The starting design is a 78-residue helical minibinder that lays its first two helices against small ribosomal subunit protein uS8 from Campylobacter fetus subsp. fetus.

Target sequence: MINDLISDGLTRIRNASMRRLDTTKLLHSNVVEATLKILANKSYIESYNVVEEGNKKFINVVLKYDERGRSVINELKRVSKPGRRVYQGRDEIKRFKNGYGTIIVSTSKGVLSNDEAHKAGVGGEVLCTVW

Starting binder sequence: ESPLFRLYQRRKKQLIAQLPQPDAEKINRILREMREDMMKFYAGRKRGATKKDIREAERILKKYEKRLEKAKKEIEAQ

Structure prediction before any mutation:
């Protein structure tokens, strides 16, 4: 039973990158899809698309590697989890890794990057970090 | 980024957009082989790309396009 689809999706991405695969398939949720949108916008993955197989939705993720064959993701860390949620206010959400990384935050205005959340003046639940 | 790497990336994105995903394992194997061959090819050609280099890169990519097209037809026949 999967209780944390974000954690499951991040694990699948990490495992696929370790195996040097070009694609992987994730279980769909709106929050996972929104997280992938930010990852794609920040160039941590090449792209994603939602597909339906019968009554279920999945997300195909196209992984990204540099020209030396290394993953463009150095670390992909789940932060807020069921049973232990992590929140940060608008004043706490600033820069990550001196601006080289991204914090993905679930806010009242949607799932946003730390840059977007800071500009919007909102805080929220810290879903994950990537660098 | 080398011009050969950009060519490979663009062509891969186009090919993946046309593939069904039910047989991701077979497709991932072909894509990985394509990436490894292209990486070996352009590793010594980072300064730039001659017309000969581009033609050879396209020849390598076409080999994998044919394998991916065969895999696509097998999947669609299911």

From binder helix 1, F5 rests on target D66 and E67, K12 forms a salt bridge with target D22, and I16 sits against target T23 and V62. From helix 2, N28, L31, R32 and R35 line the target's R19–T23 stretch, while M39 and Y42 meet its E67–G69 loop. Substitutions always refer to the binder. All structures and effects on binding described here are computed, not measured.

N28T leaves predicted binding about where it is. In helix 2, N28 lies against target L21 and hydrogen-bonds to the D22 and T23 backbone and to T23 itself. The shorter threonine only grazes L21. Binder R32 and R35 also lose some contact, while binder K13 settles against target E46. The contacts do not explain why the losses cost so little. The starting design remains the running best.

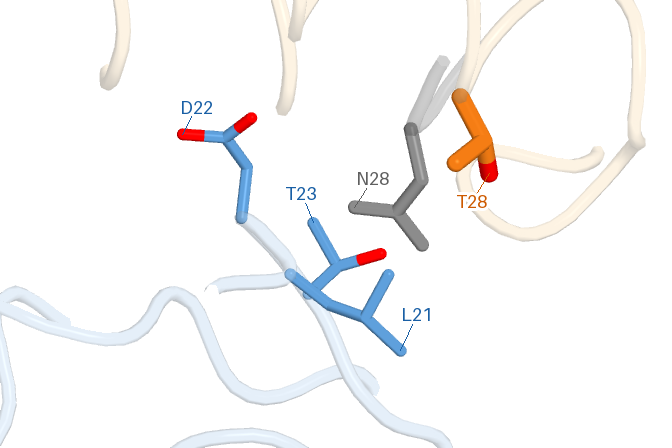
N28T beside target L21, D22 and T23, with the old side chain in gray, the new one in orange and target residues in blue. Throughout, dashed lines are the polar contacts of just the one model drawn; only those that persist from model to model count as bonds in the text.

K13L is predicted to strengthen binding greatly. The helix 1 lysine hardly reaches target E46, whereas leucine packs against both E46 and V62, and binder R32 gains contact with target R20. Although a lysine might seem the natural partner for a glutamate, this spot appears to reward nonpolar surface that can cover the valine and the glutamate's carbon stem. This mutant becomes the running best.

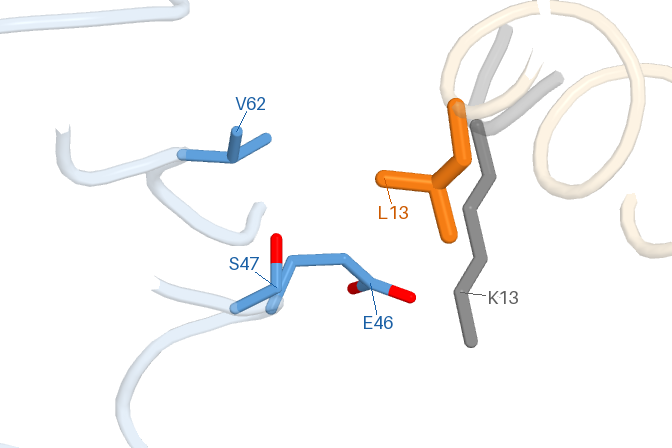
K13L with target E46, S47 and V62.

K12R/E25K/M39V comes out ahead in the prediction. R12 keeps the salt bridge to target D22 and adds a hydrogen bond to the target L63 backbone, which suits arginine's broad, donor-rich tip. In helix 2, E25K gives up a salt bridge to target R19, and V39 keeps methionine's contact with target R68 but not G69. Binder loop residues P22 and D23 also engage target T23. The gain cannot be assigned to any one substitution, and all three are carried forward.

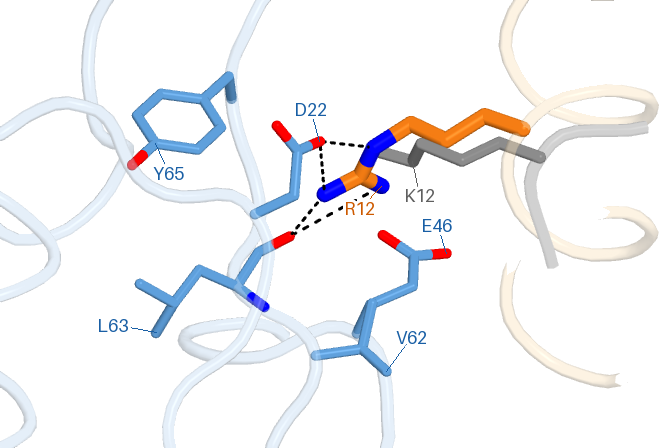
K12R with target D22, V62, L63 and Y65.

With R35Q, the mutant underperforms badly in silico. R35, in helix 2, forms a salt bridge with target D22, hydrogen-bonds to the R20 backbone and lies against Y65. Glutamine is shorter and neutral, and with it the binder has no reliable modelled placement. The arginine's reach and charge probably both matter, so it stays.

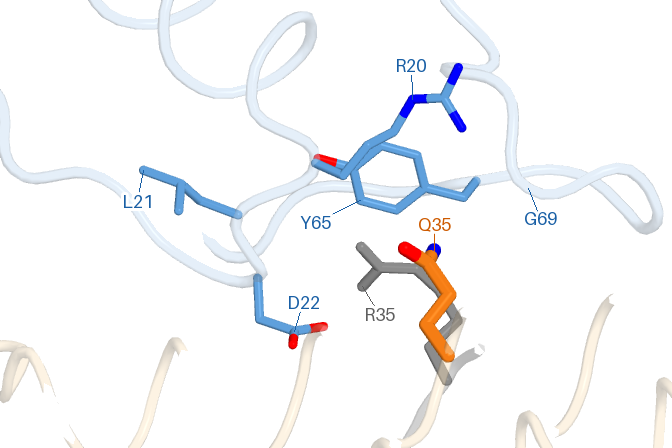
R35Q with target R20, D22 and Y65.

V39D falls far behind in the prediction. Valine rests on target R68, but aspartate makes no lasting contact, despite the opposite charge nearby. Binder D23, N28 and R32 also lose interactions further along the interface. The position seems to need nonpolar packing, which a short carboxylate cannot supply, and valine is retained.

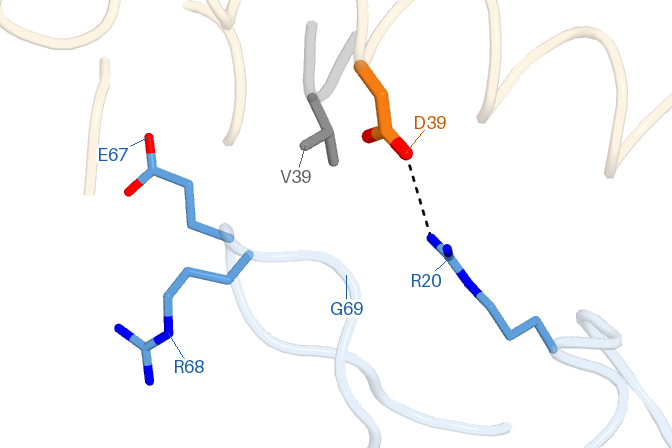
V39D with target R20, E67, R68 and G69.

R12S/D23E/N28F is predicted to weaken binding severely, and no dependable complex emerges. Serine is too short for R12's links to target D22 and L63. Glutamate lengthens binder D23, which lies along target T23 and T24 and pairs with target K25. Phenylalanine puts a bulky ring where N28 makes hydrogen bonds. Any of these could be responsible, and none is kept.

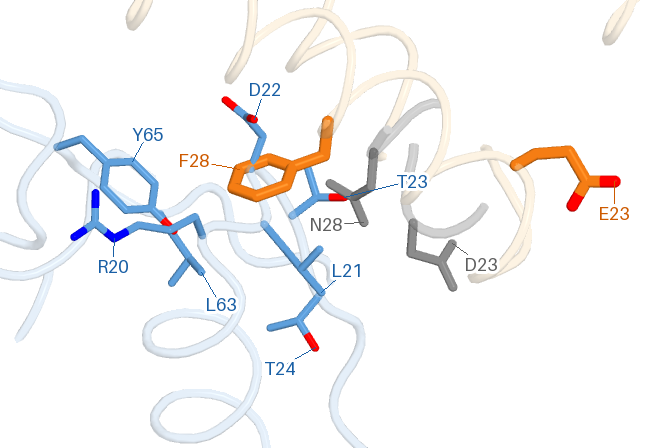
N28F and D23E, overlaid on the running best's pose, with target L21, D22, T23 and T24.

R12E/R32G also comes out far behind in the prediction. The binder cannot be placed with confidence. E12 would face target D22 with a like charge in place of a salt bridge. Glycine removes the side chain of R32, which contacts target R20 and hydrogen-bonds to the R19 backbone, and it may loosen helix 2 as well. The two effects cannot be separated, and both arginines stay.

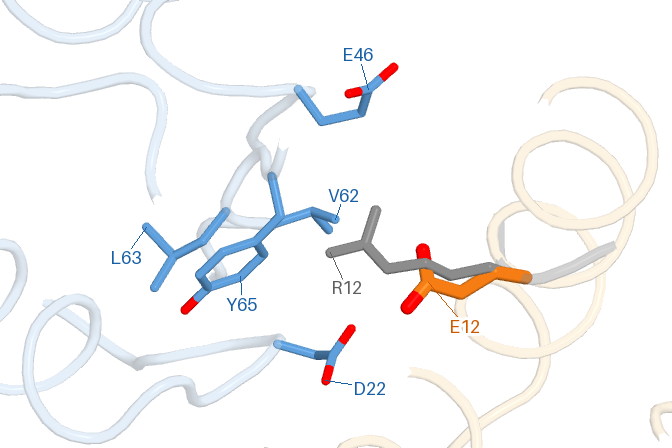
R12E, overlaid on the running best's pose, with target D22, L63 and Y65.

E1S/Y42R outperforms the running best in silico. Residue 1 only brushes target E67, as either glutamate or serine. In helix 2, R42 keeps the tyrosine's hydrogen bond to the E67 backbone but loses its packing. No new contact accounts for the gain. Removing a negative charge and adding a positive one near the acidic target D66 and E67 may help, though neither substitution is tested alone. Both join the running best.

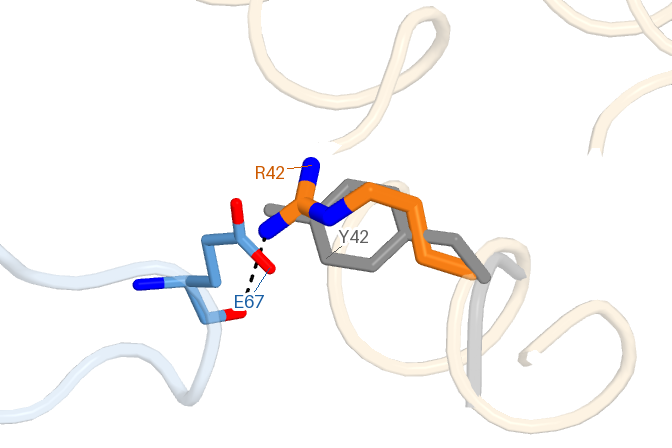
Y42R with target E67.

K62R makes no appreciable difference to predicted binding. This position is in binder helix 3, where neither lysine nor arginine has a stable contact with the target. A neutral result fits a conservative swap away from the interface, and the running best is unchanged.

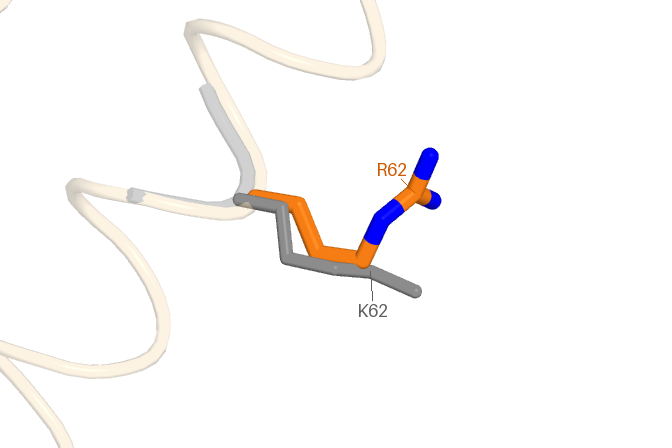
K62R, with no target residue near enough to draw.

For L31K/R42N, the prediction is much weaker binding, with no trustworthy placement. L31, in helix 2, packs against target D22, close to where binder R12 and R35 make their salt bridges. Lysine would bring another positive charge into that cluster at the expense of a nonpolar contact. Asparagine at 42 drops the charge and may be too short to reach the target E67 backbone. Either could do the damage, and both are discarded.

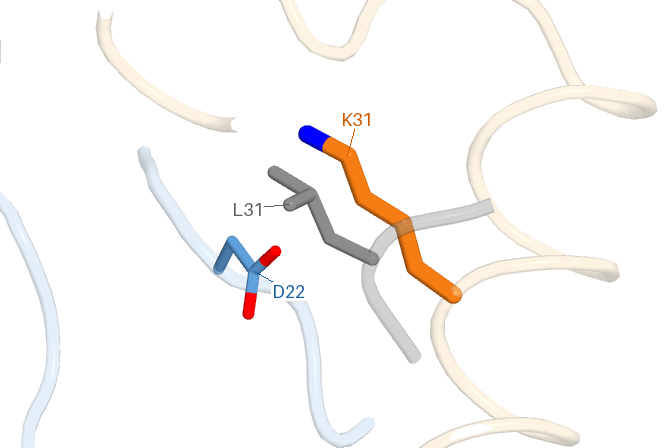
L31K with target D22.

N28Q/D53E is predicted to weaken binding. Glutamine still touches target L21 but loses asparagine's hydrogen bonds to D22 and T23, and binder D23 loses its hold on target T23, T24 and K25. Position 53, in helix 3, has no steady contact either way, so N28Q is the likelier cause. Since threonine loses the same hydrogen bonds at little cost, the trouble may be the longer side chain displacing the neighbouring binder loop. The running best stands.

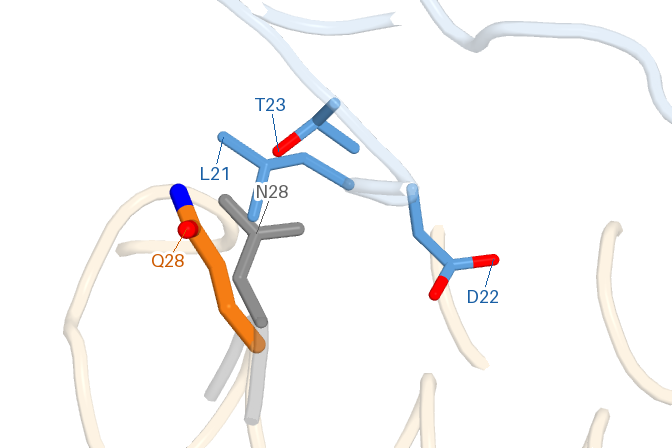
N28Q with target L21, D22 and T23.

Y8R underperforms by a wide margin in silico. The helix 1 tyrosine makes only glancing contact with target D22, yet with arginine there the model finds no convincing arrangement. Its target contacts do not explain this. The ring may support the binder's own packing, or a further arginine may crowd those already around D22. Tyrosine stays.

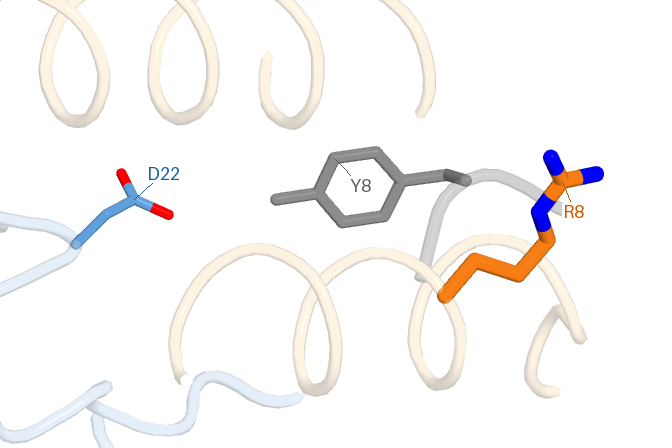
Y8R, overlaid on the running best's pose, with target D22.

D37E comes out level in the prediction. Although it belongs to helix 2, position 37 has no sustained contact with the target as either residue. The swap preserves the charge and adds only a methylene, and it is not carried forward.

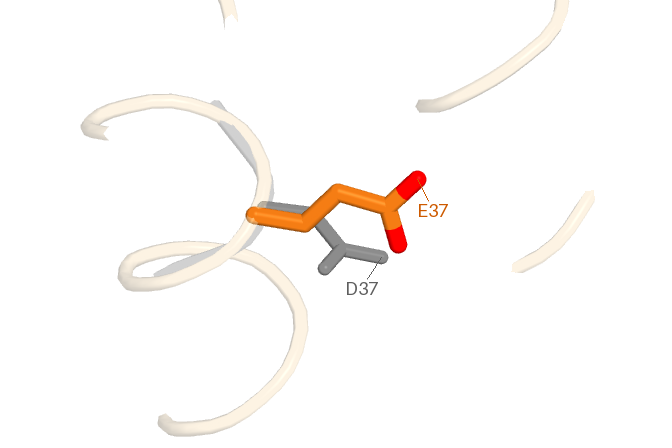
D37E, with no target residue near enough to draw.

S1H/Y8R/R35E is predicted to weaken binding sharply, leaving the complex without a reliable structure. Y8R is already enough to do this alone. R35E would also turn the salt bridge with target D22 into a repulsion. Little can be learned here about histidine at position 1, where serine only skims target E67. None of these is kept.

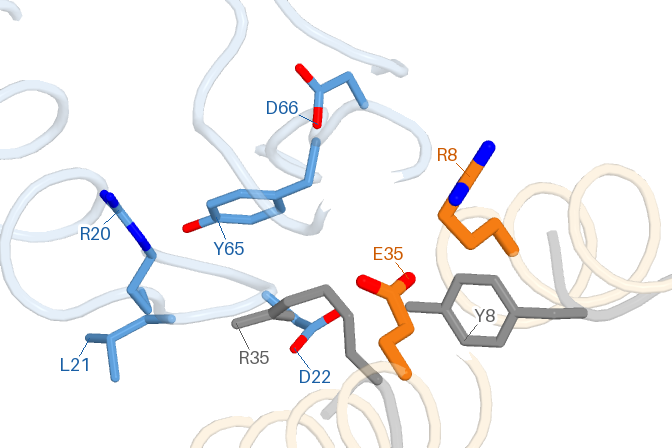
R35E and Y8R, overlaid on the running best's pose, with target R20, D22, Y65 and D66.

I16D ends up far behind in the prediction. Isoleucine in helix 1 covers target T23 and V62, and with aspartate the binder loses any well-defined placement. A carboxylate against this largely nonpolar patch would probably shed water without finding a compensating charge. Isoleucine is retained.

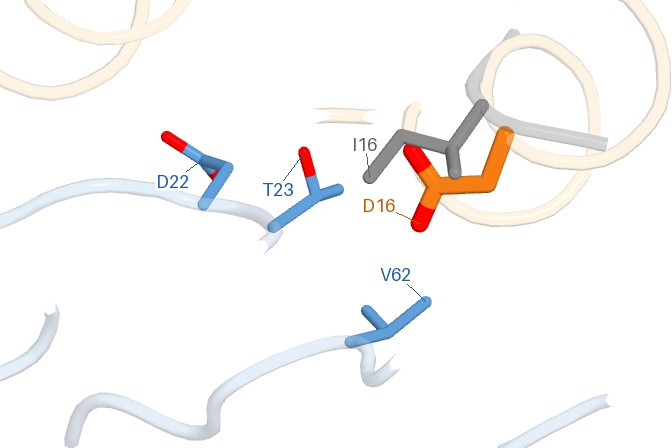
I16D, overlaid on the running best's pose, with target D22, T23 and V62.

L13M/L31F performs about as well as the running best in silico. Methionine packs against target E46 and V62, where leucine in the running best holds only E46. Phenylalanine takes over L31's contact with target D22, while binder N28 loses a hydrogen bond to target T23. Both positions appear to accept another sizeable hydrophobic residue, although opposing effects could be cancelling. The leucines stay.

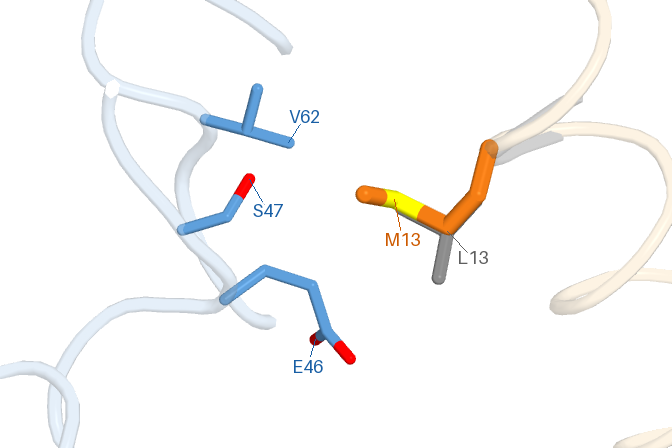
L13M with target E46, S47 and V62.

L31E is predicted to weaken binding drastically. The leucine's packing on target D22 gives way to a model with no dependable placement. Glutamate would set one acid beside another and could compete for binder R12 and R35. Together with the mutants carrying phenylalanine and lysine here, this suggests a preference for a nonpolar side chain, and leucine remains.

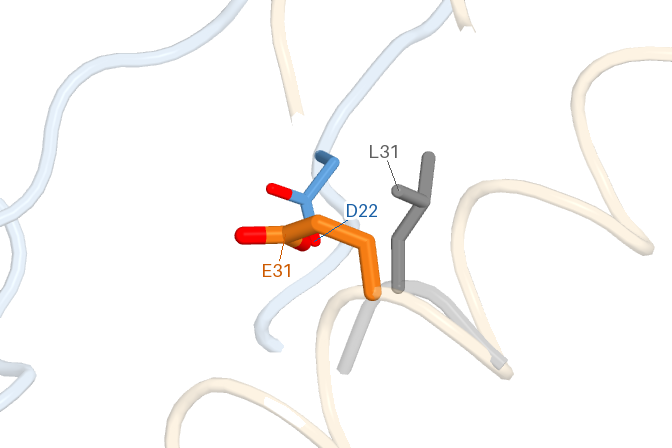
L31E, overlaid on the running best's pose, with target D22.

R42K has little effect on predicted binding. Arginine hydrogen-bonds to the target E67 backbone, whereas lysine lies against E67 and forms a salt bridge with it. Either long, basic side chain seems to serve, and arginine is kept.

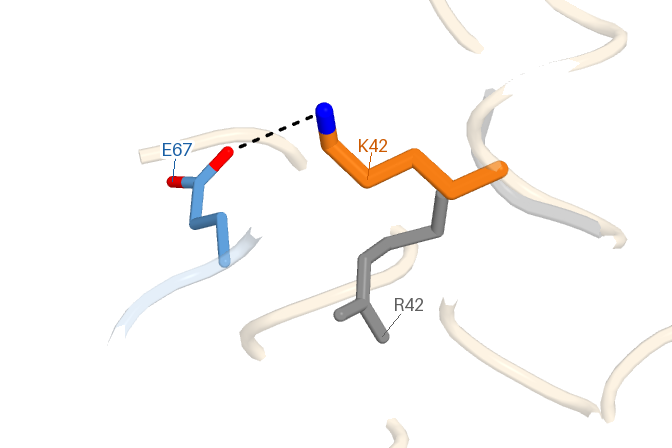
R42K with target E67.

The best design overall is E1S/K12R/K13L/E25K/M39V/Y42R. It comes out far ahead of the starting design in the prediction, and its interface is modelled with confidence.

Final binder sequence: SSPLFRLYQRRRLQLIAQLPQPDAKKINRILREMREDMVKFRAGRKRGATKKDIREAERILKKYEKRLEKAKKEIEAQ

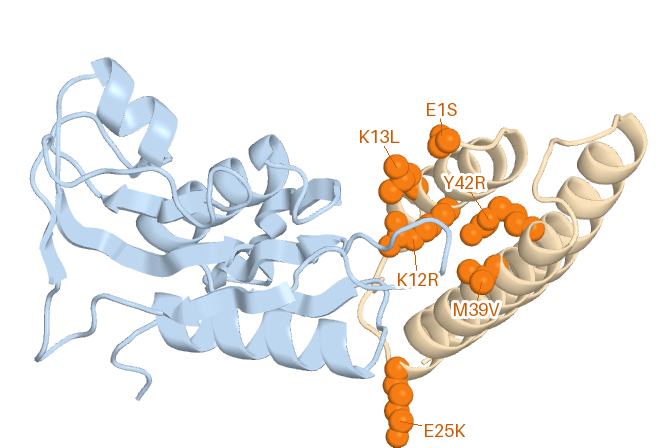
The final complex, with the target in pale blue, the binder in pale orange and side chains that differ from the start as orange spheres.

The predictions favor a binder that surrounds target D22 with arginines at 12 and 35, which also reach the target backbone, and a hydrophobic residue at 31. The evidence is most direct for R35 and L31, since R12 is only changed alongside other residues. Over target T23, E46 and V62, they favor nonpolar side chains: isoleucine at 16, and leucine or methionine at 13. Along target R19–K25, the best design uses R32, N28 and the P22–D23 loop, with a compact polar residue apparently best suited to position 28. At the target's D66–G69 loop, it keeps F5, a nonpolar residue at 39 and a long basic one at 42.

The changes to avoid, by these predictions, are acids at 16, 31 or 39, loss of the arginine at 35, arginine in place of Y8, and probably larger side chains at 28. An opposite charge nearby on the target is not reason enough to install a charged residue, especially where a nonpolar one already packs.